# A minibinder against a bacterial DUF6471 domain-containing protein

This site on a bacterial DUF6471 domain-containing protein mixes nonpolar helical surface, a strand with backbone groups available for hydrogen bonding, and scattered charges. A binder has to cover the greasy parts without leaving polar groups buried and unpaired.

Target sequence: MNMKAREQIKSLLAAKNIKMKELCLLLSEKMGKNYSSNNLSNKLIRGSITYNEVLLIADILGYKITFIDTEDFKKRGGGEKPPRHS

Starting design, a 68-residue minibinder: SPLPFFIVGNYIPILSGGRLVIAVEKDKEPDPRELRRALRIFLRAFRDLMTERQKRIVRDMIRYLEQQ

The predicted pose of the binder on its target:
Amino acid sequence: MNMKAREQIKSLLAAKNIKMKELCLLLSEKMGKNYSSNNLSNKLIRGSITYNEVLLIADILGYKITFIDTEDFKKRGGGEKPPRHS
Amino acid sequence: SPLPFFIVGNYIPILSGGRLVIAVEKDKEPDPRELRRALRIFLRAFRDLMTERQKRIVRDMIRYLEQQ
Repeated sequence: MNMKAREQIKSLLAAKNIKMKELCLLLSEKMGKNYSSNNLSNKLIRGSITYNEVLLIADILGYKITFIDTEDFKKRGGGEKPPRHS
Repeated sequence: SPLPFFIVGNYIPILSGGRLVIAVEKDKEPDPRELRRALRIFLRAFRDLMTERQKRIVRDMIRYLEQQ
């Protein structure tokens, strides 16, 4: 599972012709702190990468964030609650 | 606990708290059929790391997309 996340990121970097070190330099810049390729690799293996880190990686790699809110099909009365009779 | 996210084609579904967020490549518009498939793969790959609420959110979105 965690190995798949690292391999997916490495495969995407290769497709974008971006090295892991280059990604980490851009991450360091955006976060305002040092962020090494070893740190990123370890977080991907351990599954400790944060939401903000994933968003920054996605932005660097040419993705736009589209928030798909489930609110639109879960109308007010049916929120996260089970059906009324169940 | 690990943040559930995965890279599936043009999509990166991410579960954070009680929200499902989708990153999409900038030149692409979301396609409901492609997104549904991506979410099914995401669910299968990560359900052991998801809370029951998170699994329900993903399943509800898949069901919604089936109606499109």

The structures and outcomes here express how a structure prediction model sees the interface, and none comes from an experiment. Each variant is made from and compared with the working design, the best one so far. Target residues are marked as such, and all others belong to the binder.

## The binder's first two strands and helix 1

Y11E puts an acid in place of a strand 2 tyrosine that only grazes target Y63. The variant is predicted to bind far more weakly, and Y11 stays. With glutamate, the binder cannot be placed on the target with confidence. So faint a contact hardly explains this, and the ring may instead support the binder's own fold.

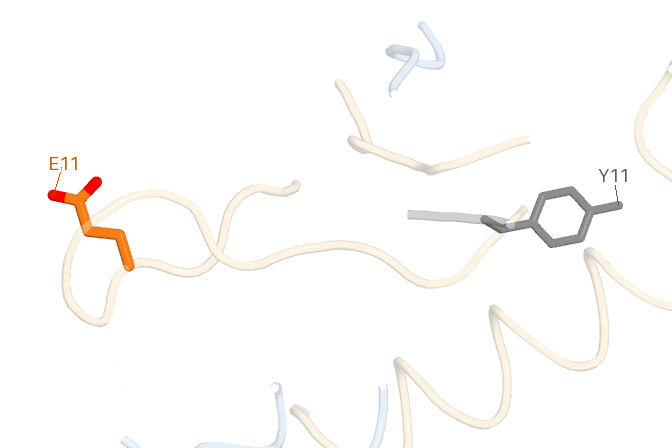
Y11E, with the old binder laid onto the new pose, the old side chain gray and the new one orange; target residues, blue in close-ups, are too distant to draw. Each close-up shows one of several predicted models, with close polar atoms joined by dashes; only those that persist from model to model count as bonds in the text.

I41A shortens a helix 1 residue that has no stable contact with the target. The edit is computed to be favorable and joins the working design. Alanine makes no consistent contact in this variant either, but I7 gains a backbone hydrogen bond to target Q8. Removing bulk may let strand 1 settle against the target helix.

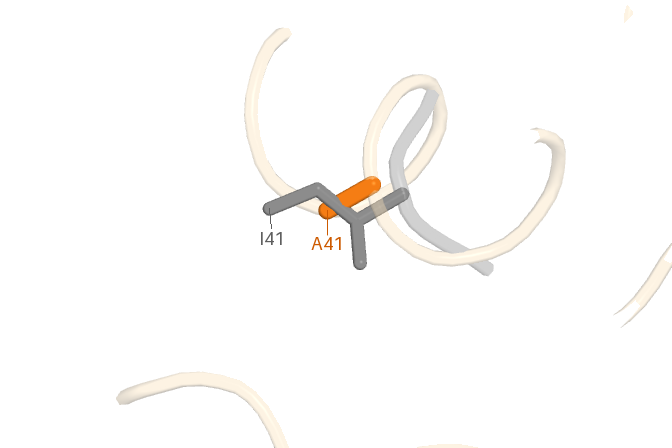
I41A, with no target residue near enough to show.

On strand 1, F6 rests against target Q8, and F6L exchanges its ring for a smaller aliphatic group. This variant is predicted to bind more tightly, so the edit is kept. Leucine only brushes target M3 and Q8, which does not explain the gain, though it may be easier to accommodate.

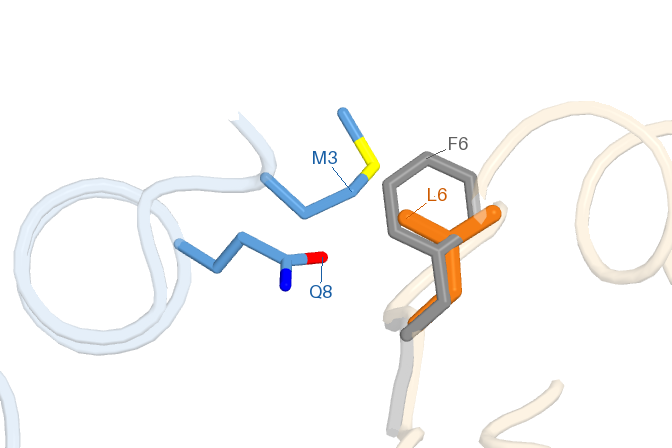
F6L beside target M3 and Q8.

P13I replaces a strand 2 proline that has no regular partner on the target. Predicted binding is much tighter, and the working design becomes F6L/P13I/I41A. Isoleucine also stays off the target, but contacts shift elsewhere. F5 gains target Q8, L6 gains target M1 and I12 gains target A58, while I22 and M61 leave target I68 and Y64 leaves target F73. Proline lacks a backbone NH and fits strands poorly, whereas β-branched isoleucine suits them, so a more regular sheet is the likely cause.

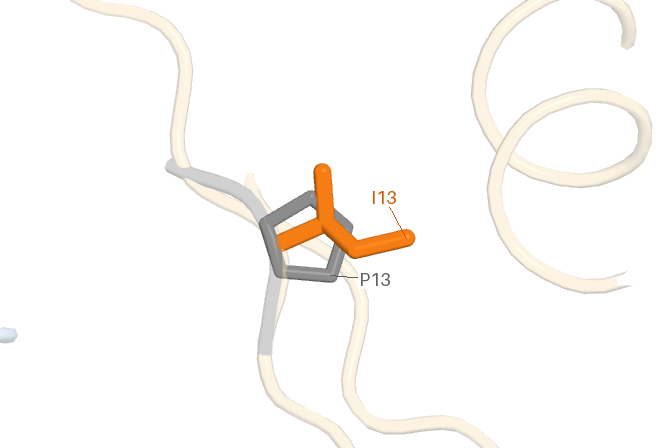
P13I, with no target residue within drawing range.

## Strand 3, its adjoining loop and helix 2

D60T removes a charge from helix 2, where aspartate makes no lasting target contact. The edit is predicted to be neutral and is not adopted. Threonine finds no steady partner either, suggesting that this side chain contributes little to the interface.

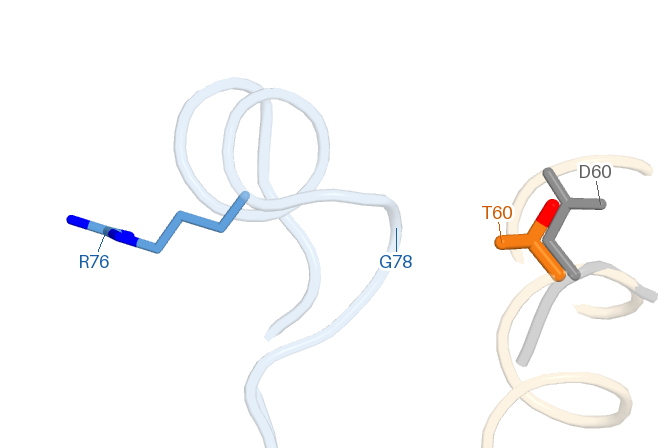
D60T with target R76 and G78.

I22V trims a strand 3 residue that lies against target T66 and F67 and shares backbone hydrogen bonds with both. Predicted binding is about the same, and I22 remains. Valine preserves these interactions, probably because it too is nonpolar and β-branched.

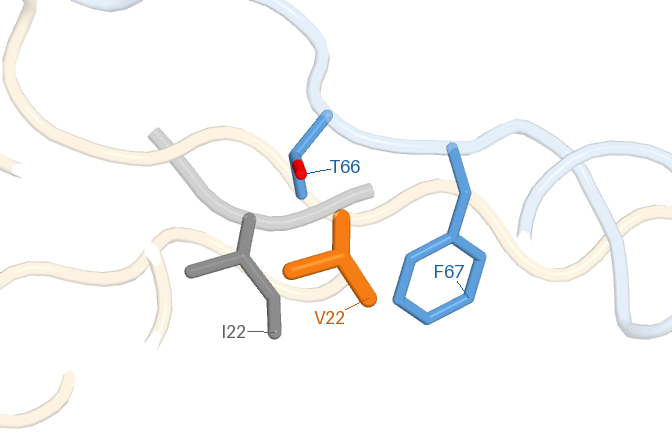
I22V alongside target T66 and F67.

The neighboring A23 touches target Y63, and A23Y gives it a large aromatic side chain. The change is computed to be unfavorable, so alanine is retained. Tyrosine reaches target L55, A58, Y63, K64 and I65, but I14 loses target L55, V21 loses target I68, and L6 shifts from target M1 to M3. The ring seems to win its contacts by displacing existing packing.

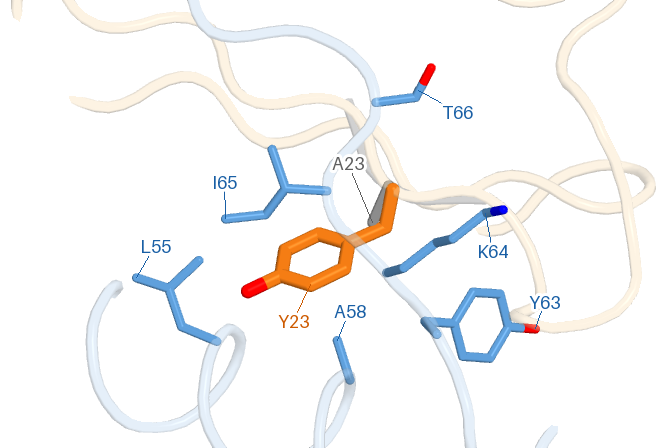
A23Y among target L55, A58, Y63, K64, I65 and T66.

R53I puts a nonpolar residue on helix 2 where arginine forms a salt bridge with target E71. The computed effect is neutral, leaving R53 in place. Isoleucine loses the bridge and has no stable contact to replace it. The ion pair may be worth little, as is common where water competes for the charges.

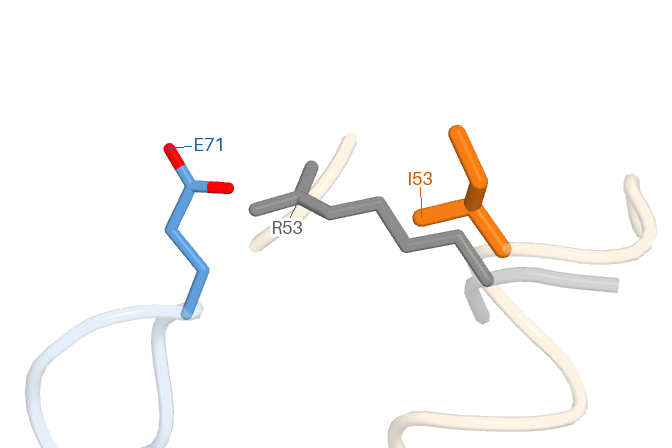
R53I and target E71.

E25P alters a strand 3 residue that pairs with the charge of target K16 and leans on target Y63. The edit is predicted to be strongly deleterious and is dropped. Proline still touches target Y63, but the salt bridge is gone. Farther away, F5 loses target Q8 and I9 and L6 loses target M1, although I7 gains target I9 and M61 gains target F73. Both the missing charge and a distorted strand could contribute, and this variant cannot separate them.

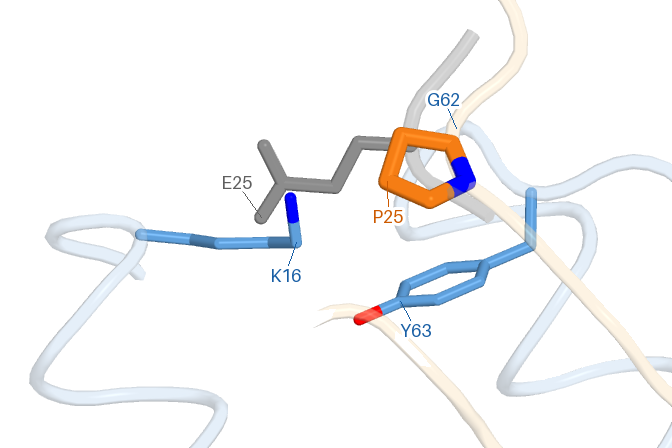
E25P with target K16, G62 and Y63.

R63K swaps one basic residue for another at a helix 2 position with no persistent target contact. Binding is predicted to be essentially unchanged, and arginine stays. Lysine likewise holds no contact, and R19 parts from target Y51 at no apparent cost.

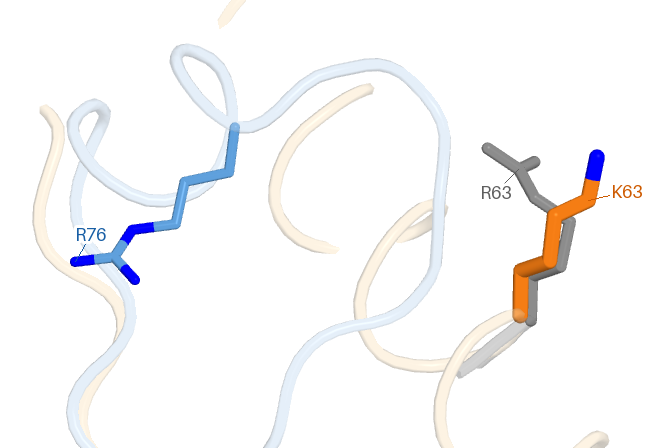
R63K shown with target R76.

K26R edits the loop after strand 3, where lysine lies along target G62, Y63 and K64 and makes backbone hydrogen bonds to target G62 and K64. It is predicted to be neutral, so the working design keeps K26. Arginine retains the bond to target G62, forms a salt bridge with target D59 and hydrogen-bonds to the backbone of target Y63. These gains may simply offset the lysine contacts given up.

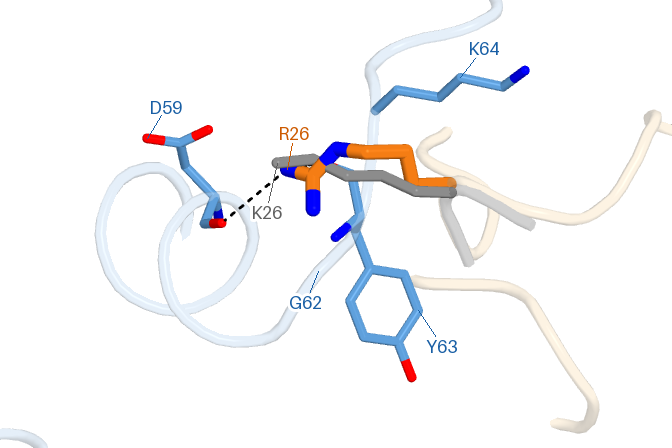
K26R near target D59, G62, Y63 and K64.

I22T introduces a hydroxyl where isoleucine both contacts and backbone-pairs with target T66 and F67. The variant is predicted to bind more weakly and is set aside. Threonine keeps only the backbone bond to target T66, while R19 and V21 lose target I68, L6 loses target M1, and A23 gains target I65. Because the similarly shaped valine is tolerated, polarity is a likelier cause than size.

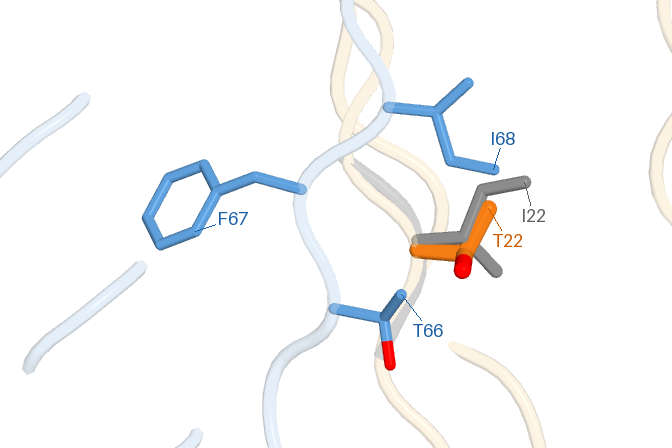
I22T next to target T66, F67 and I68.

## The target's helical face and the binder's helix 2 flank

S16Q lengthens a small polar residue on strand 2 that sits against target Y51. The prediction is neutral, and serine is retained. Glutamine meets the same ring, so its extra reach appears to add nothing useful.

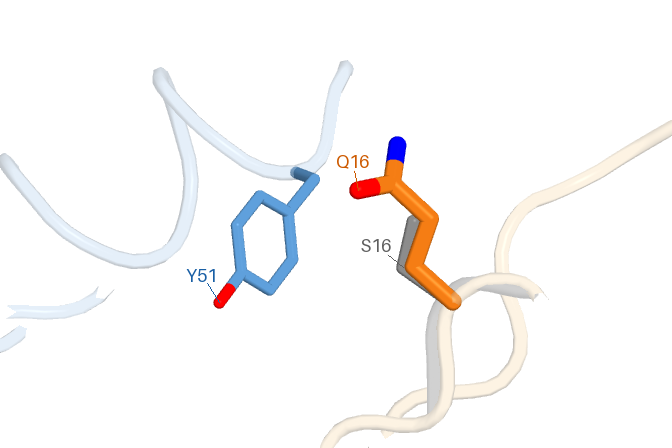
S16Q beside target Y51.

Y64D places an acid on helix 2, where tyrosine now makes only glancing contact with target F67. This edit is computed to be unfavorable and is not carried forward. Aspartate has no steady contact, a difference too small to explain the result. It may weaken the helix or its packing within the binder, as aspartate is short, charged and a poor helix former.

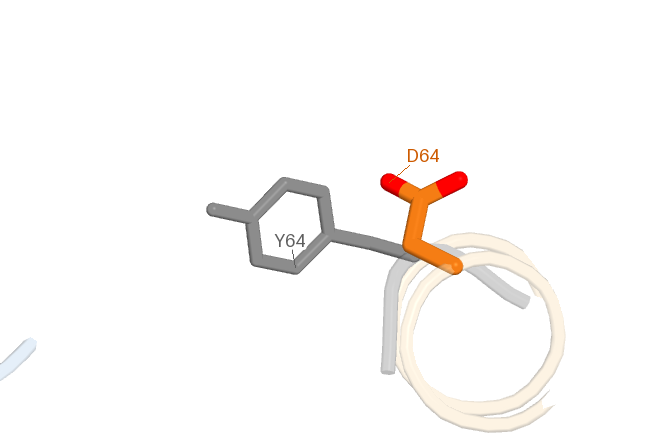
Y64D, with the old binder laid onto the new pose and no target residue close enough to draw.

S16N substitutes a short amide for the serine touching target Y51. Predicted binding hardly moves, and S16 again stays. Asparagine maintains that contact, while I14 loses target L55, R19 loses target Y51, and A41 loses a contact with target M1 that it has in the working design. As with glutamine, the position seems tolerant of a larger polar group.

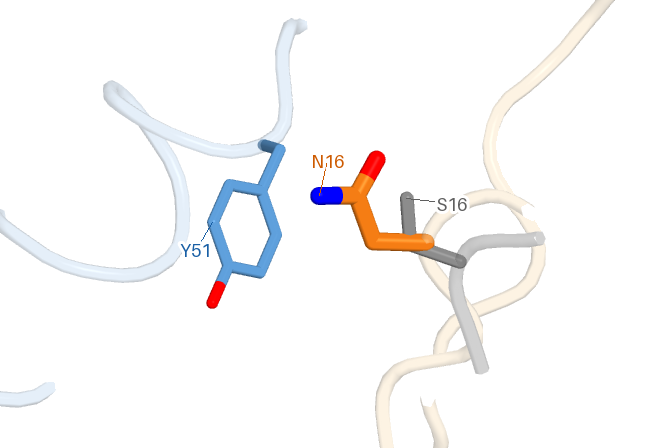
S16N with target Y51.

F5Y adds a hydroxyl to a strand 1 phenylalanine that nestles among target A5, Q8, I9 and V54 and has a backbone hydrogen bond to target Q8. The variant is predicted to bind much more weakly, so F5 is kept. Tyrosine contacts target A5, I49 and V54 but loses target Q8 and I9. In addition, I14, R19 and A41 lose target L55, I68 and M1, respectively. This largely nonpolar pocket probably has no room or partner for the hydroxyl, forcing the ring to shift.

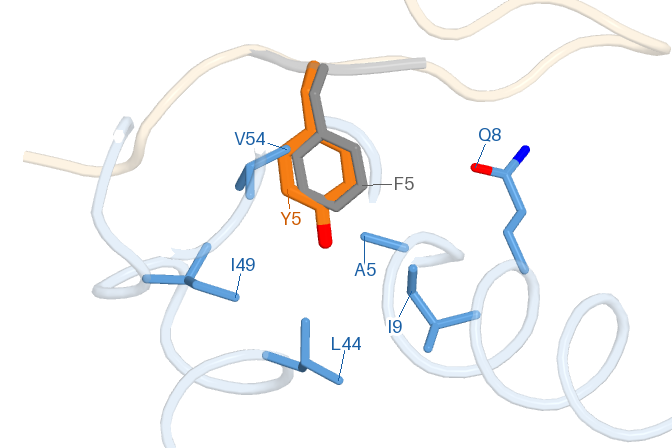
F5Y among target A5, Q8, I9, L44, I49 and V54.

R53M replaces the arginine paired with target E71 by a flexible, uncharged side chain. The edit is predicted to be neutral and is left out. Methionine has no regular target contact, and R19 loses target I68. Together with R53I, this suggests that the salt bridge is dispensable.

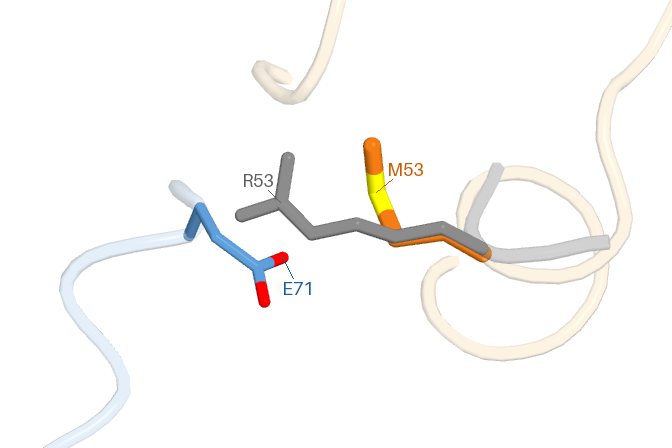
R53M shown with target E71.

## The interface as a whole

The best design is F6L/P13I/I41A, which is predicted to bind far more tightly than the starting design and has a confidently modelled interface.

Its sequence: SPLPFLIVGNYIIILSGGRLVIAVEKDKEPDPRELRRALRAFLRAFRDLMTERQKRIVRDMIRYLEQQ

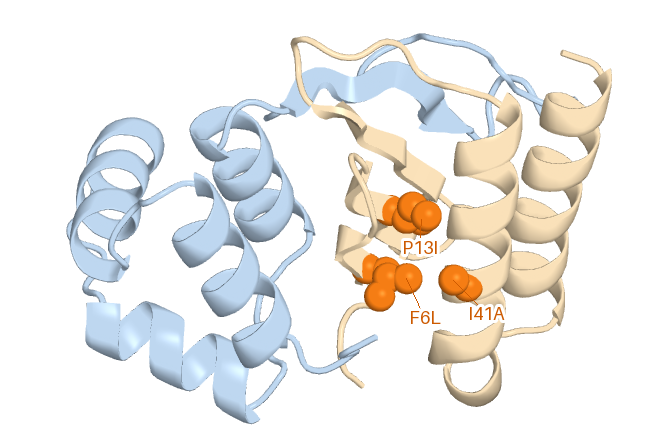
The whole final complex, with the target pale blue, the binder pale orange and side chains that differ from the start as orange spheres.

The predictions favor a well-formed sheet that presents nonpolar side chains to the target's helices. Position 5 prefers phenylalanine to tyrosine in the pocket around target A5, I9 and V54. L3, I7, I12 and I14, which are not varied here, extend that cover over target L12, Y51, L55 and A58. Strand 3 and the following loop pair with the target backbone between target G62 and D69. This stretch does best with isoleucine or valine at 22, a small residue at 23, and glutamate at 25 facing target K16.

Around this core, the predictions favor leucine at 6, a strand-forming isoleucine at 13, alanine at 41 and tyrosines at 11 and 64, although these residues touch the target little or not at all. Positions 16, 26, 53, 60 and 63 tolerate the substitutions tried. The computed outcomes argue against proline at strand positions 13 and 25, a hydroxyl at 5 or 22, a bulky ring at 23, and acids at 11 or 64.